Fitting a minibinder to a 5' nucleotidase

How can a small protein cover a greasy surface while accommodating the charges scattered across it? That is the problem posed by this site on the NT5C-type 5' nucleotidase from Thomasclavelia cocleata, where a helix bearing leucines and alanines also carries lysine and glutamate, and nearby loops expose polar backbone groups. Everything said here about structure and binding comes from computation, with nothing measured by experiment.

The target, possibly a single domain of the enzyme: MKKIRVFVGLEGTLAKFKKIKKIEDIFMDDYFKYICPYESMIEALKELVKEEMDVYIISSVLNERSKDKINKWLDSQIPEIPTEKRIYINYGKSKNTVCHSTYDFLIDNSSNTLSEWKKFGNVIKTVNEDCSEQWDGYKIYCNSDPLQIVASIKAIILETILVYYPI

The starting binder, 73 residues long: MSRREFARAFRSRLRRVKEAAESGSGRAYAKVMSELFRLFRRVRDRAFSGEDGEEEMEEALEELDRLVEKIRQ

Modelled complex:
Amino acid sequence: MKKIRVFVGLEGTLAKFKKIKKIEDIFMDDYFKYICPYESMIEALKELVKEEMDVYIISSVLNERSKDKINKWLDSQIPEIPTEKRIYINYGKSKNTVCHSTYDFLIDNSSNTLSEWKKFGNVIKTVNEDCSEQWDGYKIYCNSDPLQIVASIKAIILETILVYYPI
Amino acid sequence: MSRREFARAFRSRLRRVKEAAESGSGRAYAKVMSELFRLFRRVRDRAFSGEDGEEEMEEALEELDRLVEKIRQ
């Protein structure tokens, strides 16, 4: 029996894109201290983990320093996802290298990343206030009620699996 | 029944639940979806455990029919 695995992206999915007021803000020492979460997505993932879903975080990173900052952020926001369930992909490498079956679902904001994953697995696009892209597949809204997000993820998984495979 | 027959029957009930959700509350939909997903995982687990998969599938469909009927009320 192939296990259902859910992989969740970071930027634009769990973490809001940083905004800057002026260009010199990027040179301030505290520029990277505050990564604001999508609270509803965080709460939805906590519920999925509580229900014993196999949930991973998957993020593209530039270097070890970026990885360390992301780990600290995840420890504060969703410690329920342990270190062994956090996957870091070198910048420029496709996240789809982790996908092993059609039972692997990627929840992500990047349409390009989703299109690459879709070659091997299944995808769900996250929609947020910065997104204007057209997406004709499954999607969920980052700021929706957490229970609605959980229900949508479950419905998408059910519909996808029931189409492709006998139980 | 066969697994293929079960999947078809389950899919039919899922469709009805989704249609009912369009006219109902989001909270009720979320609760029903949680119960559907639990039933699905239970059948999947037991069908792979070597237990009598046919009996488990029939029991799940009966439970699903009761769930669909509750939505109509």

The binder meets the target with its first two helices. Each step makes one swap in the template, meaning the best design so far, and is judged against it. The starting binder is the first template.

Problem 1. In the binder's second helix, R41 hydrogen-bonds to the backbone of target E51 and E52 and rests against M53. What does R41→Y do?

Solution. It brings a large predicted loss, and the template stays. The variant cannot be placed on the target with confidence. Arginine's flexible, charged tip suits backbone carbonyls, and a rigid ring with one hydroxyl probably cannot replace it.

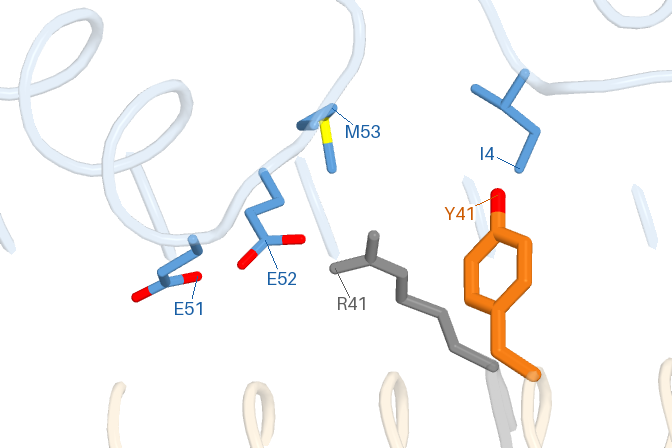
R41→Y beside target I4, E51, E52 and M53, with the old side chain gray, the new one orange and the target's residues blue. Here and below, any dashes link polar atoms that lie close in one sampled model; the text counts only contacts that most of the models share.

Problem 2. G26, in the same binder helix, has no side chain but makes a backbone hydrogen bond to target Q148. How does G26→V fare?

Solution. This is a predicted gain, and V26 enters the template. Valine sits against target D145, L147 and Q148, while elsewhere binder K18 loses its close packing with E159. The added carbon likely fills space that glycine left empty, outweighing the hydrogen bond that is no longer seen.

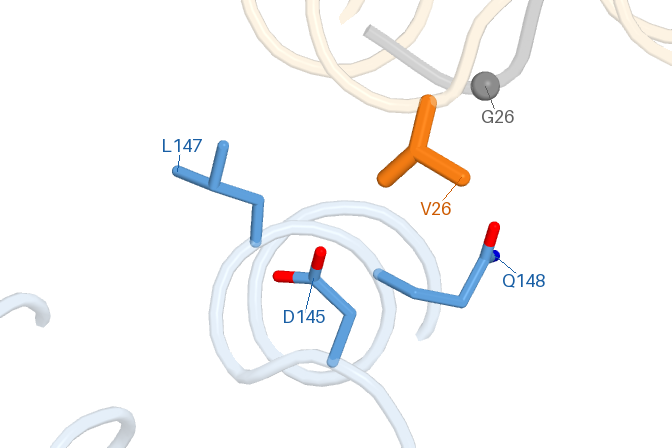
G26→V with target D145, L147 and Q148.

Problem 3. Further along the second helix, binder M33 lies over target A151 and A155. What follows from M33→Q?

Solution. A large predicted loss follows, with no reliable model of the complex, so methionine stays. Glutamine is similar in length, but its amide needs hydrogen-bond partners, which alanine side chains cannot supply. Covering that amide is probably costly.

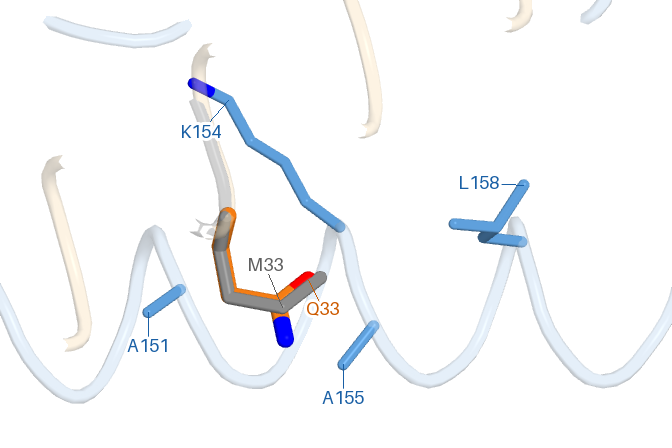
M33→Q with target A151, K154, A155 and L158.

Problem 4. L14, in the binder's first helix, touches target L158. What is the effect of L14→H?

Solution. The swap is a predicted loss and is dropped. Histidine reaches target L158, E159 and L162, and binder R41 picks up contact with M53. Touching more residues need not mean fitting better: a flat, polar ring probably suits these leucines less well than another leucine does.

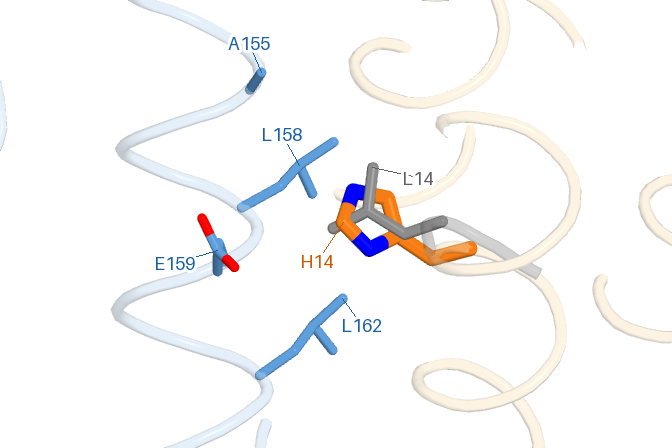
L14→H with target A155, L158, E159 and L162.

Problem 5. Near the start of the first helix, binder R3 only grazes target P166 and I167. Does R3→Y change anything?

Solution. The prediction hardly moves, and R3 remains. Tyrosine finds target Y165, but a contact at the fringe of the site seems to add little.

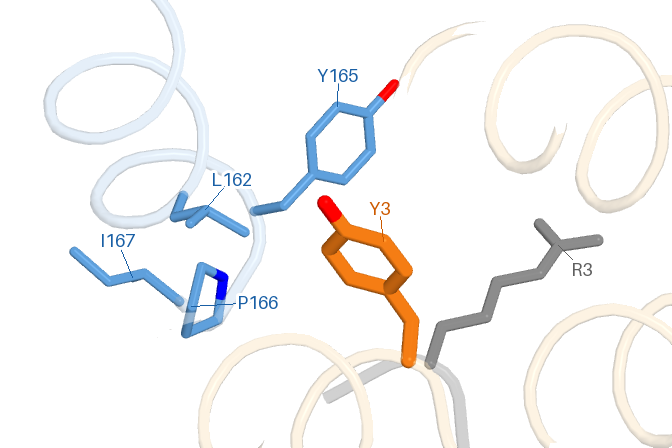
R3→Y with target L162, Y165, P166 and I167.

Problem 6. Binder R11, also in the first helix, leans on target L162. What comes of R11→Y?

Solution. A predicted gain puts Y11 into the template alongside V26. The tyrosine lies against target E159, L162 and V163 and hydrogen-bonds to E159, while binder A7 now meets L162 too. The ring plausibly covers the nonpolar side chains as its hydroxyl serves the acid beside them.

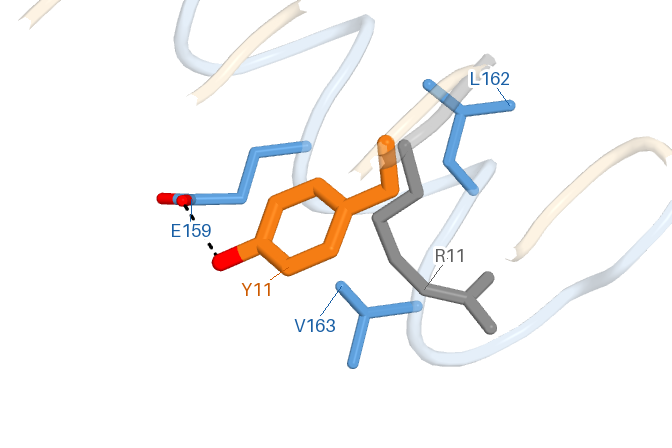
R11→Y with target E159, L162 and V163.

Problem 7. One helical turn earlier, binder A7 contacts target L162 and P166. How does A7→R compare?

Solution. It is a predicted tie, so alanine is kept. Arginine hydrogen-bonds to the backbone of target L162, V163 and Y165 and touches I167, and binder R44 gains a bond to the I167 backbone. These bonds may only repay the cost of displacing water and pinning down a flexible side chain.

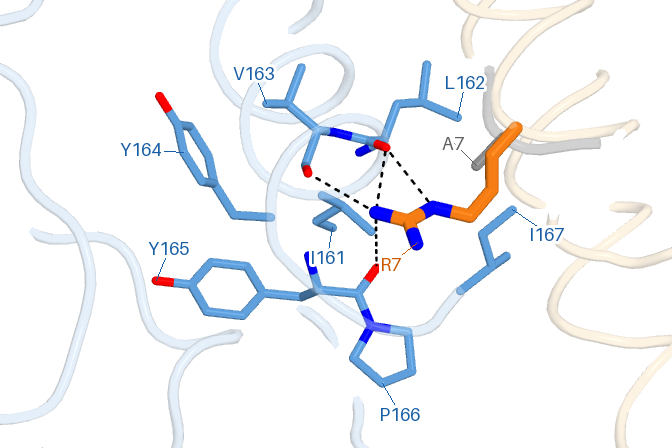
A7→R with target I161, L162, V163, Y164, Y165, P166 and I167.

Problem 8. In the template carrying V26 and Y11, binder M33 touches target A151, K154 and A155. What does M33→Q do here?

Solution. Again the predicted loss is large, the placement is uncertain and the swap is discarded. The gains made elsewhere apparently cannot offset a polar group on this patch.

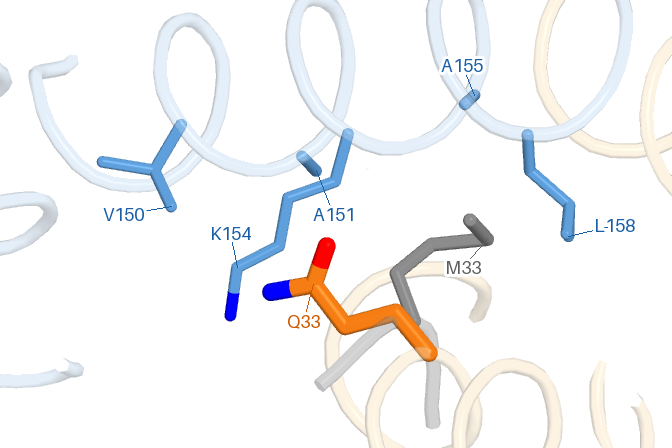
M33→Q with target V150, A151, K154, A155 and L158.

Problem 9. Binder L14 now rests against target L158 and E159, a turn from Y11. How does L14→H fare in this setting?

Solution. Leucine stays, because the swap gives a predicted loss. This time histidine only brushes L158, while binder K18 gains contact with target A155. Histidine has done worse with both broader and thinner contact, which suggests that its shape and polarity are the trouble.

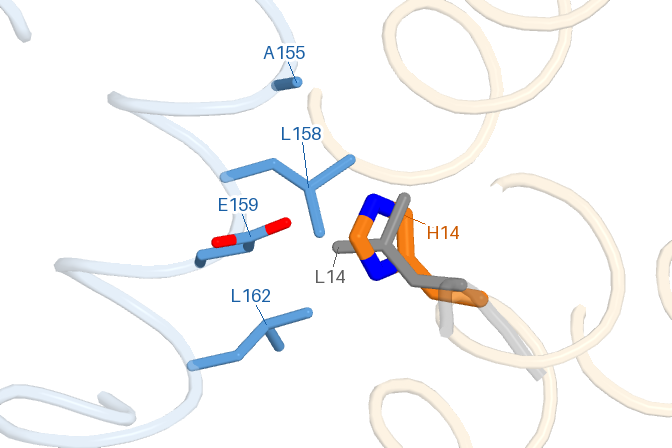
L14→H with target A155, L158, E159 and L162.

Problem 10. L36, in the binder's second helix, makes only glancing contact with target L158. What happens with L36→E?

Solution. The model shows no dependable docking and a large predicted loss, so L36 is retained. So light a contact does not explain this alone. Leucine may support the packing between the binder's own helices, or a charge may be unwelcome so near the nonpolar center of the interface.

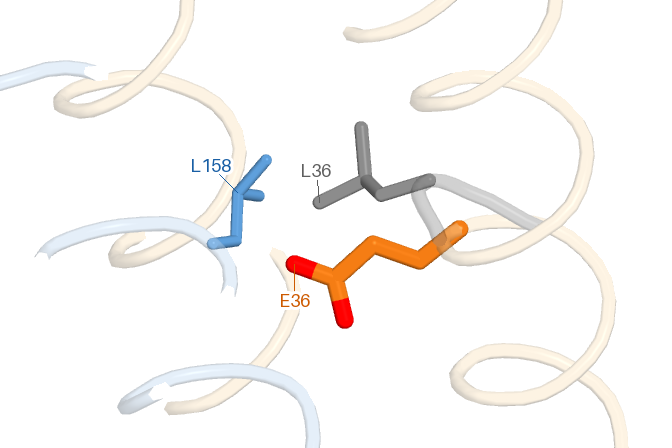
L36→E with target L158.

Problem 11. In the current template, binder R3 lies against target I167. What does R3→K bring?

Solution. It brings neither a predicted gain nor a loss, and the template is unchanged. Lysine keeps the I167 contact. With arginine, lysine and tyrosine all faring alike, this position seems to ask for little.

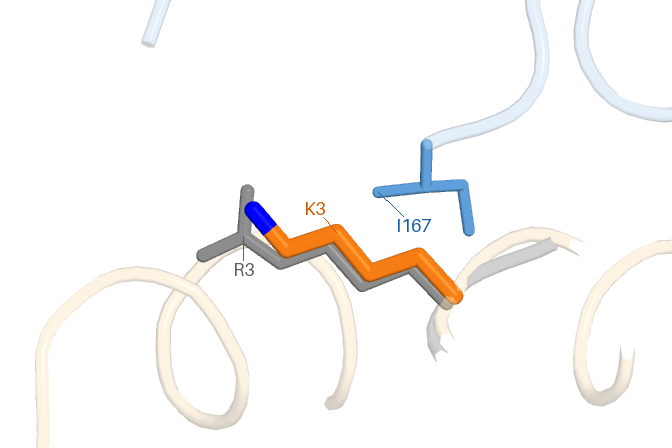
R3→K with target I167.

Problem 12. Binder A30, in the second helix, sits against target L147. How does A30→S turn out?

Solution. The two designs are level in the prediction, and alanine stays. Serine still touches L147, and its hydroxyl is probably small enough to fit without disturbing anything.

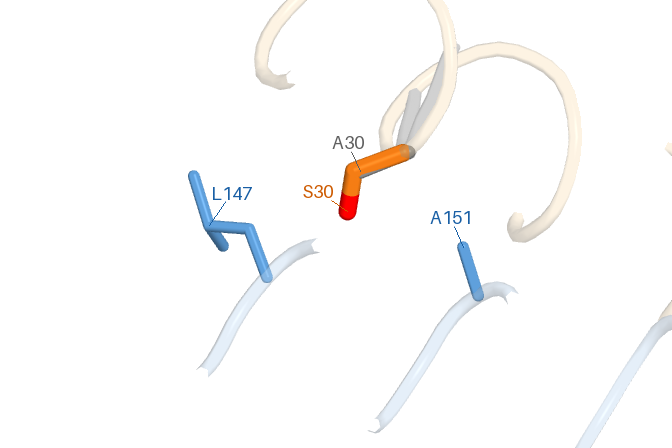
A30→S with target L147 and A151.

Problem 13. A21, late in the binder's first helix, has no consistent contact with the target. What is the result of A21→G?

Solution. The result is a predicted gain, and G21 joins V26 and Y11 in the template. Glycine makes no consistent contact either, so the contacts offer no explanation. Removing a methyl group might let the binder's helices settle differently, but that is a guess.

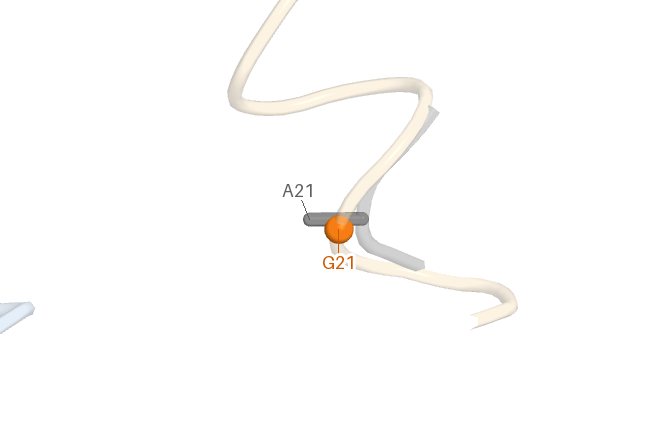
A21→G, with no target residue close enough to be drawn.

Problem 14. With G21 in place, binder A7 just skims target L162 and P166. What does A7→R do now?

Solution. Once more the prediction is about even, and A7 is kept. Arginine bonds to the backbone of target L162 and Y165 and lies against L162 and I167. Meanwhile binder R3 loses I167 and binder M33 loses K154, so the swap may trade contacts as much as add them.

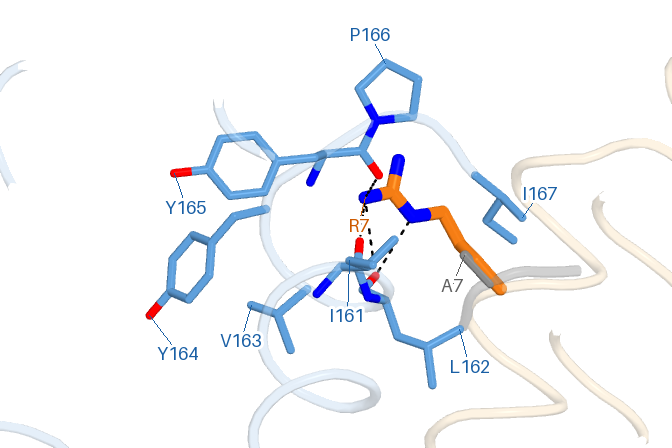
A7→R with target I161, L162, V163, Y164, Y165, P166 and I167.

Problem 15. At the far end of the second helix, binder F48 touches M1 and I167, the two ends of the target chain. What follows from F48→S?

Solution. No clear predicted change follows, and phenylalanine remains. Serine scarcely reaches M1, while binder R44 gains contact with I167. That may compensate, or contacts with chain ends, which are often mobile, may simply be worth little.

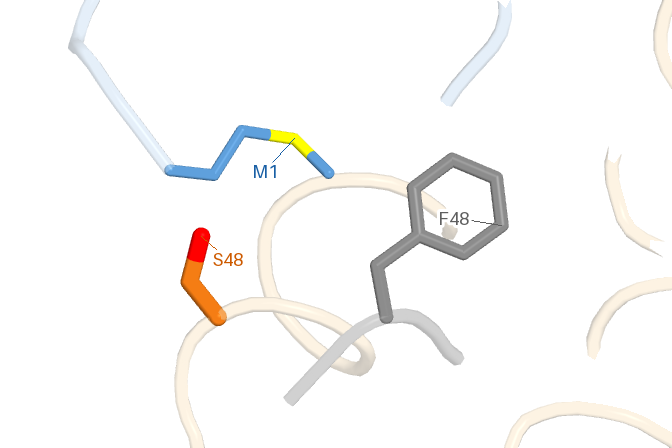
F48→S with target M1, the old binder laid onto the new pose.

Problem 16. In the template that includes G21, binder M33 meets target A151, K154 and A155. How does M33→Q compare?

Solution. It suffers a large predicted loss and is set aside. Here the complex can be modelled, with glutamine against A151 and A155 but no longer against K154. Since glutamine can occupy the spot, the likelier fault is its polarity.

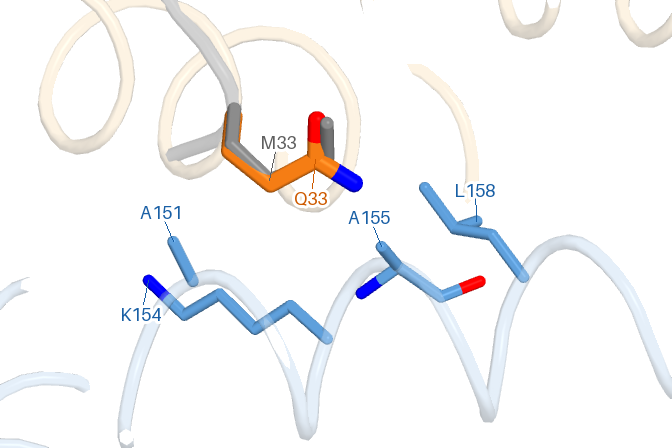
M33→Q with target A151, K154, A155 and L158.

Problem 17. Binder F40, in the second helix, nestles among target L158, I161 and L162. What is the effect of F40→Y?

Solution. The swap is neutral in the prediction, so F40 stays. Tyrosine touches the same residues. The shared ring probably does the work, with room to spare for the hydroxyl.

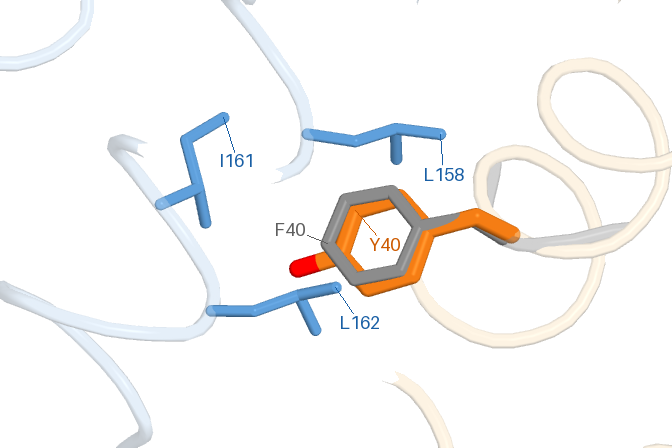
F40→Y with target L158, I161 and L162.

Problem 18. Binder Y29, early in the second helix, rests on target A151. What comes of Y29→Q?

Solution. A large predicted loss leaves tyrosine in place. Glutamine holds no lasting contact with the target. A broad ring likely covers the small alanine in a way that a slimmer, polar side chain cannot.

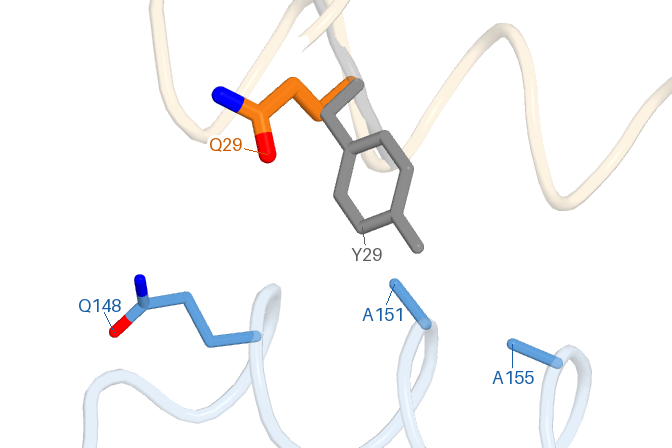
Y29→Q with target Q148, A151 and A155.

The best design overall is the template from step 13, carrying G26→V, R11→Y and A21→G. It shows a large predicted gain over the starting binder, and its interface is modelled with confidence.

Its sequence: MSRREFARAFYSRLRRVKEAGESGSVRAYAKVMSELFRLFRRVRDRAFSGEDGEEEMEEALEELDRLVEKIRQ

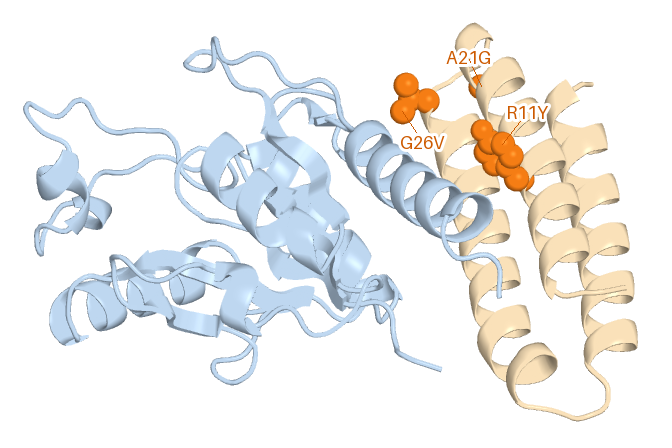
The whole final complex, with the target pale blue, the binder pale orange and the side chains that differ from the start shown as orange spheres.

What, then, does this target want? The predictions favor nonpolar cover along its helix from L147 to V163. On the binder, that means valine rather than glycine at 26 beside target L147, a ring at 29 over A151, methionine at 33 over A151 and A155, and leucine at 14 against L158. Binder position 40 accepts either phenylalanine or tyrosine. Binder F10 and F37 extend this cover in the model, though neither was varied.

Polar groups are favored where they have a partner: binder Y11 at target E159, and binder R41 at the backbone of E51 and E52. Binder K18, S34 and R44 also bond to target E159, K154 and the K2 backbone, respectively, but their worth is untested. Binder positions 3, 7, 30 and 48 tolerate the swaps tried, and glycine is favored at 21 for reasons that remain unclear.

The predictions argue against glutamine at binder positions 29 and 33, histidine at 14, glutamate at 36 and tyrosine at 41. They also caution against judging a residue by its contacts alone, since new hydrogen bonds can bring no predicted gain and a side chain that hardly meets the target can still matter greatly.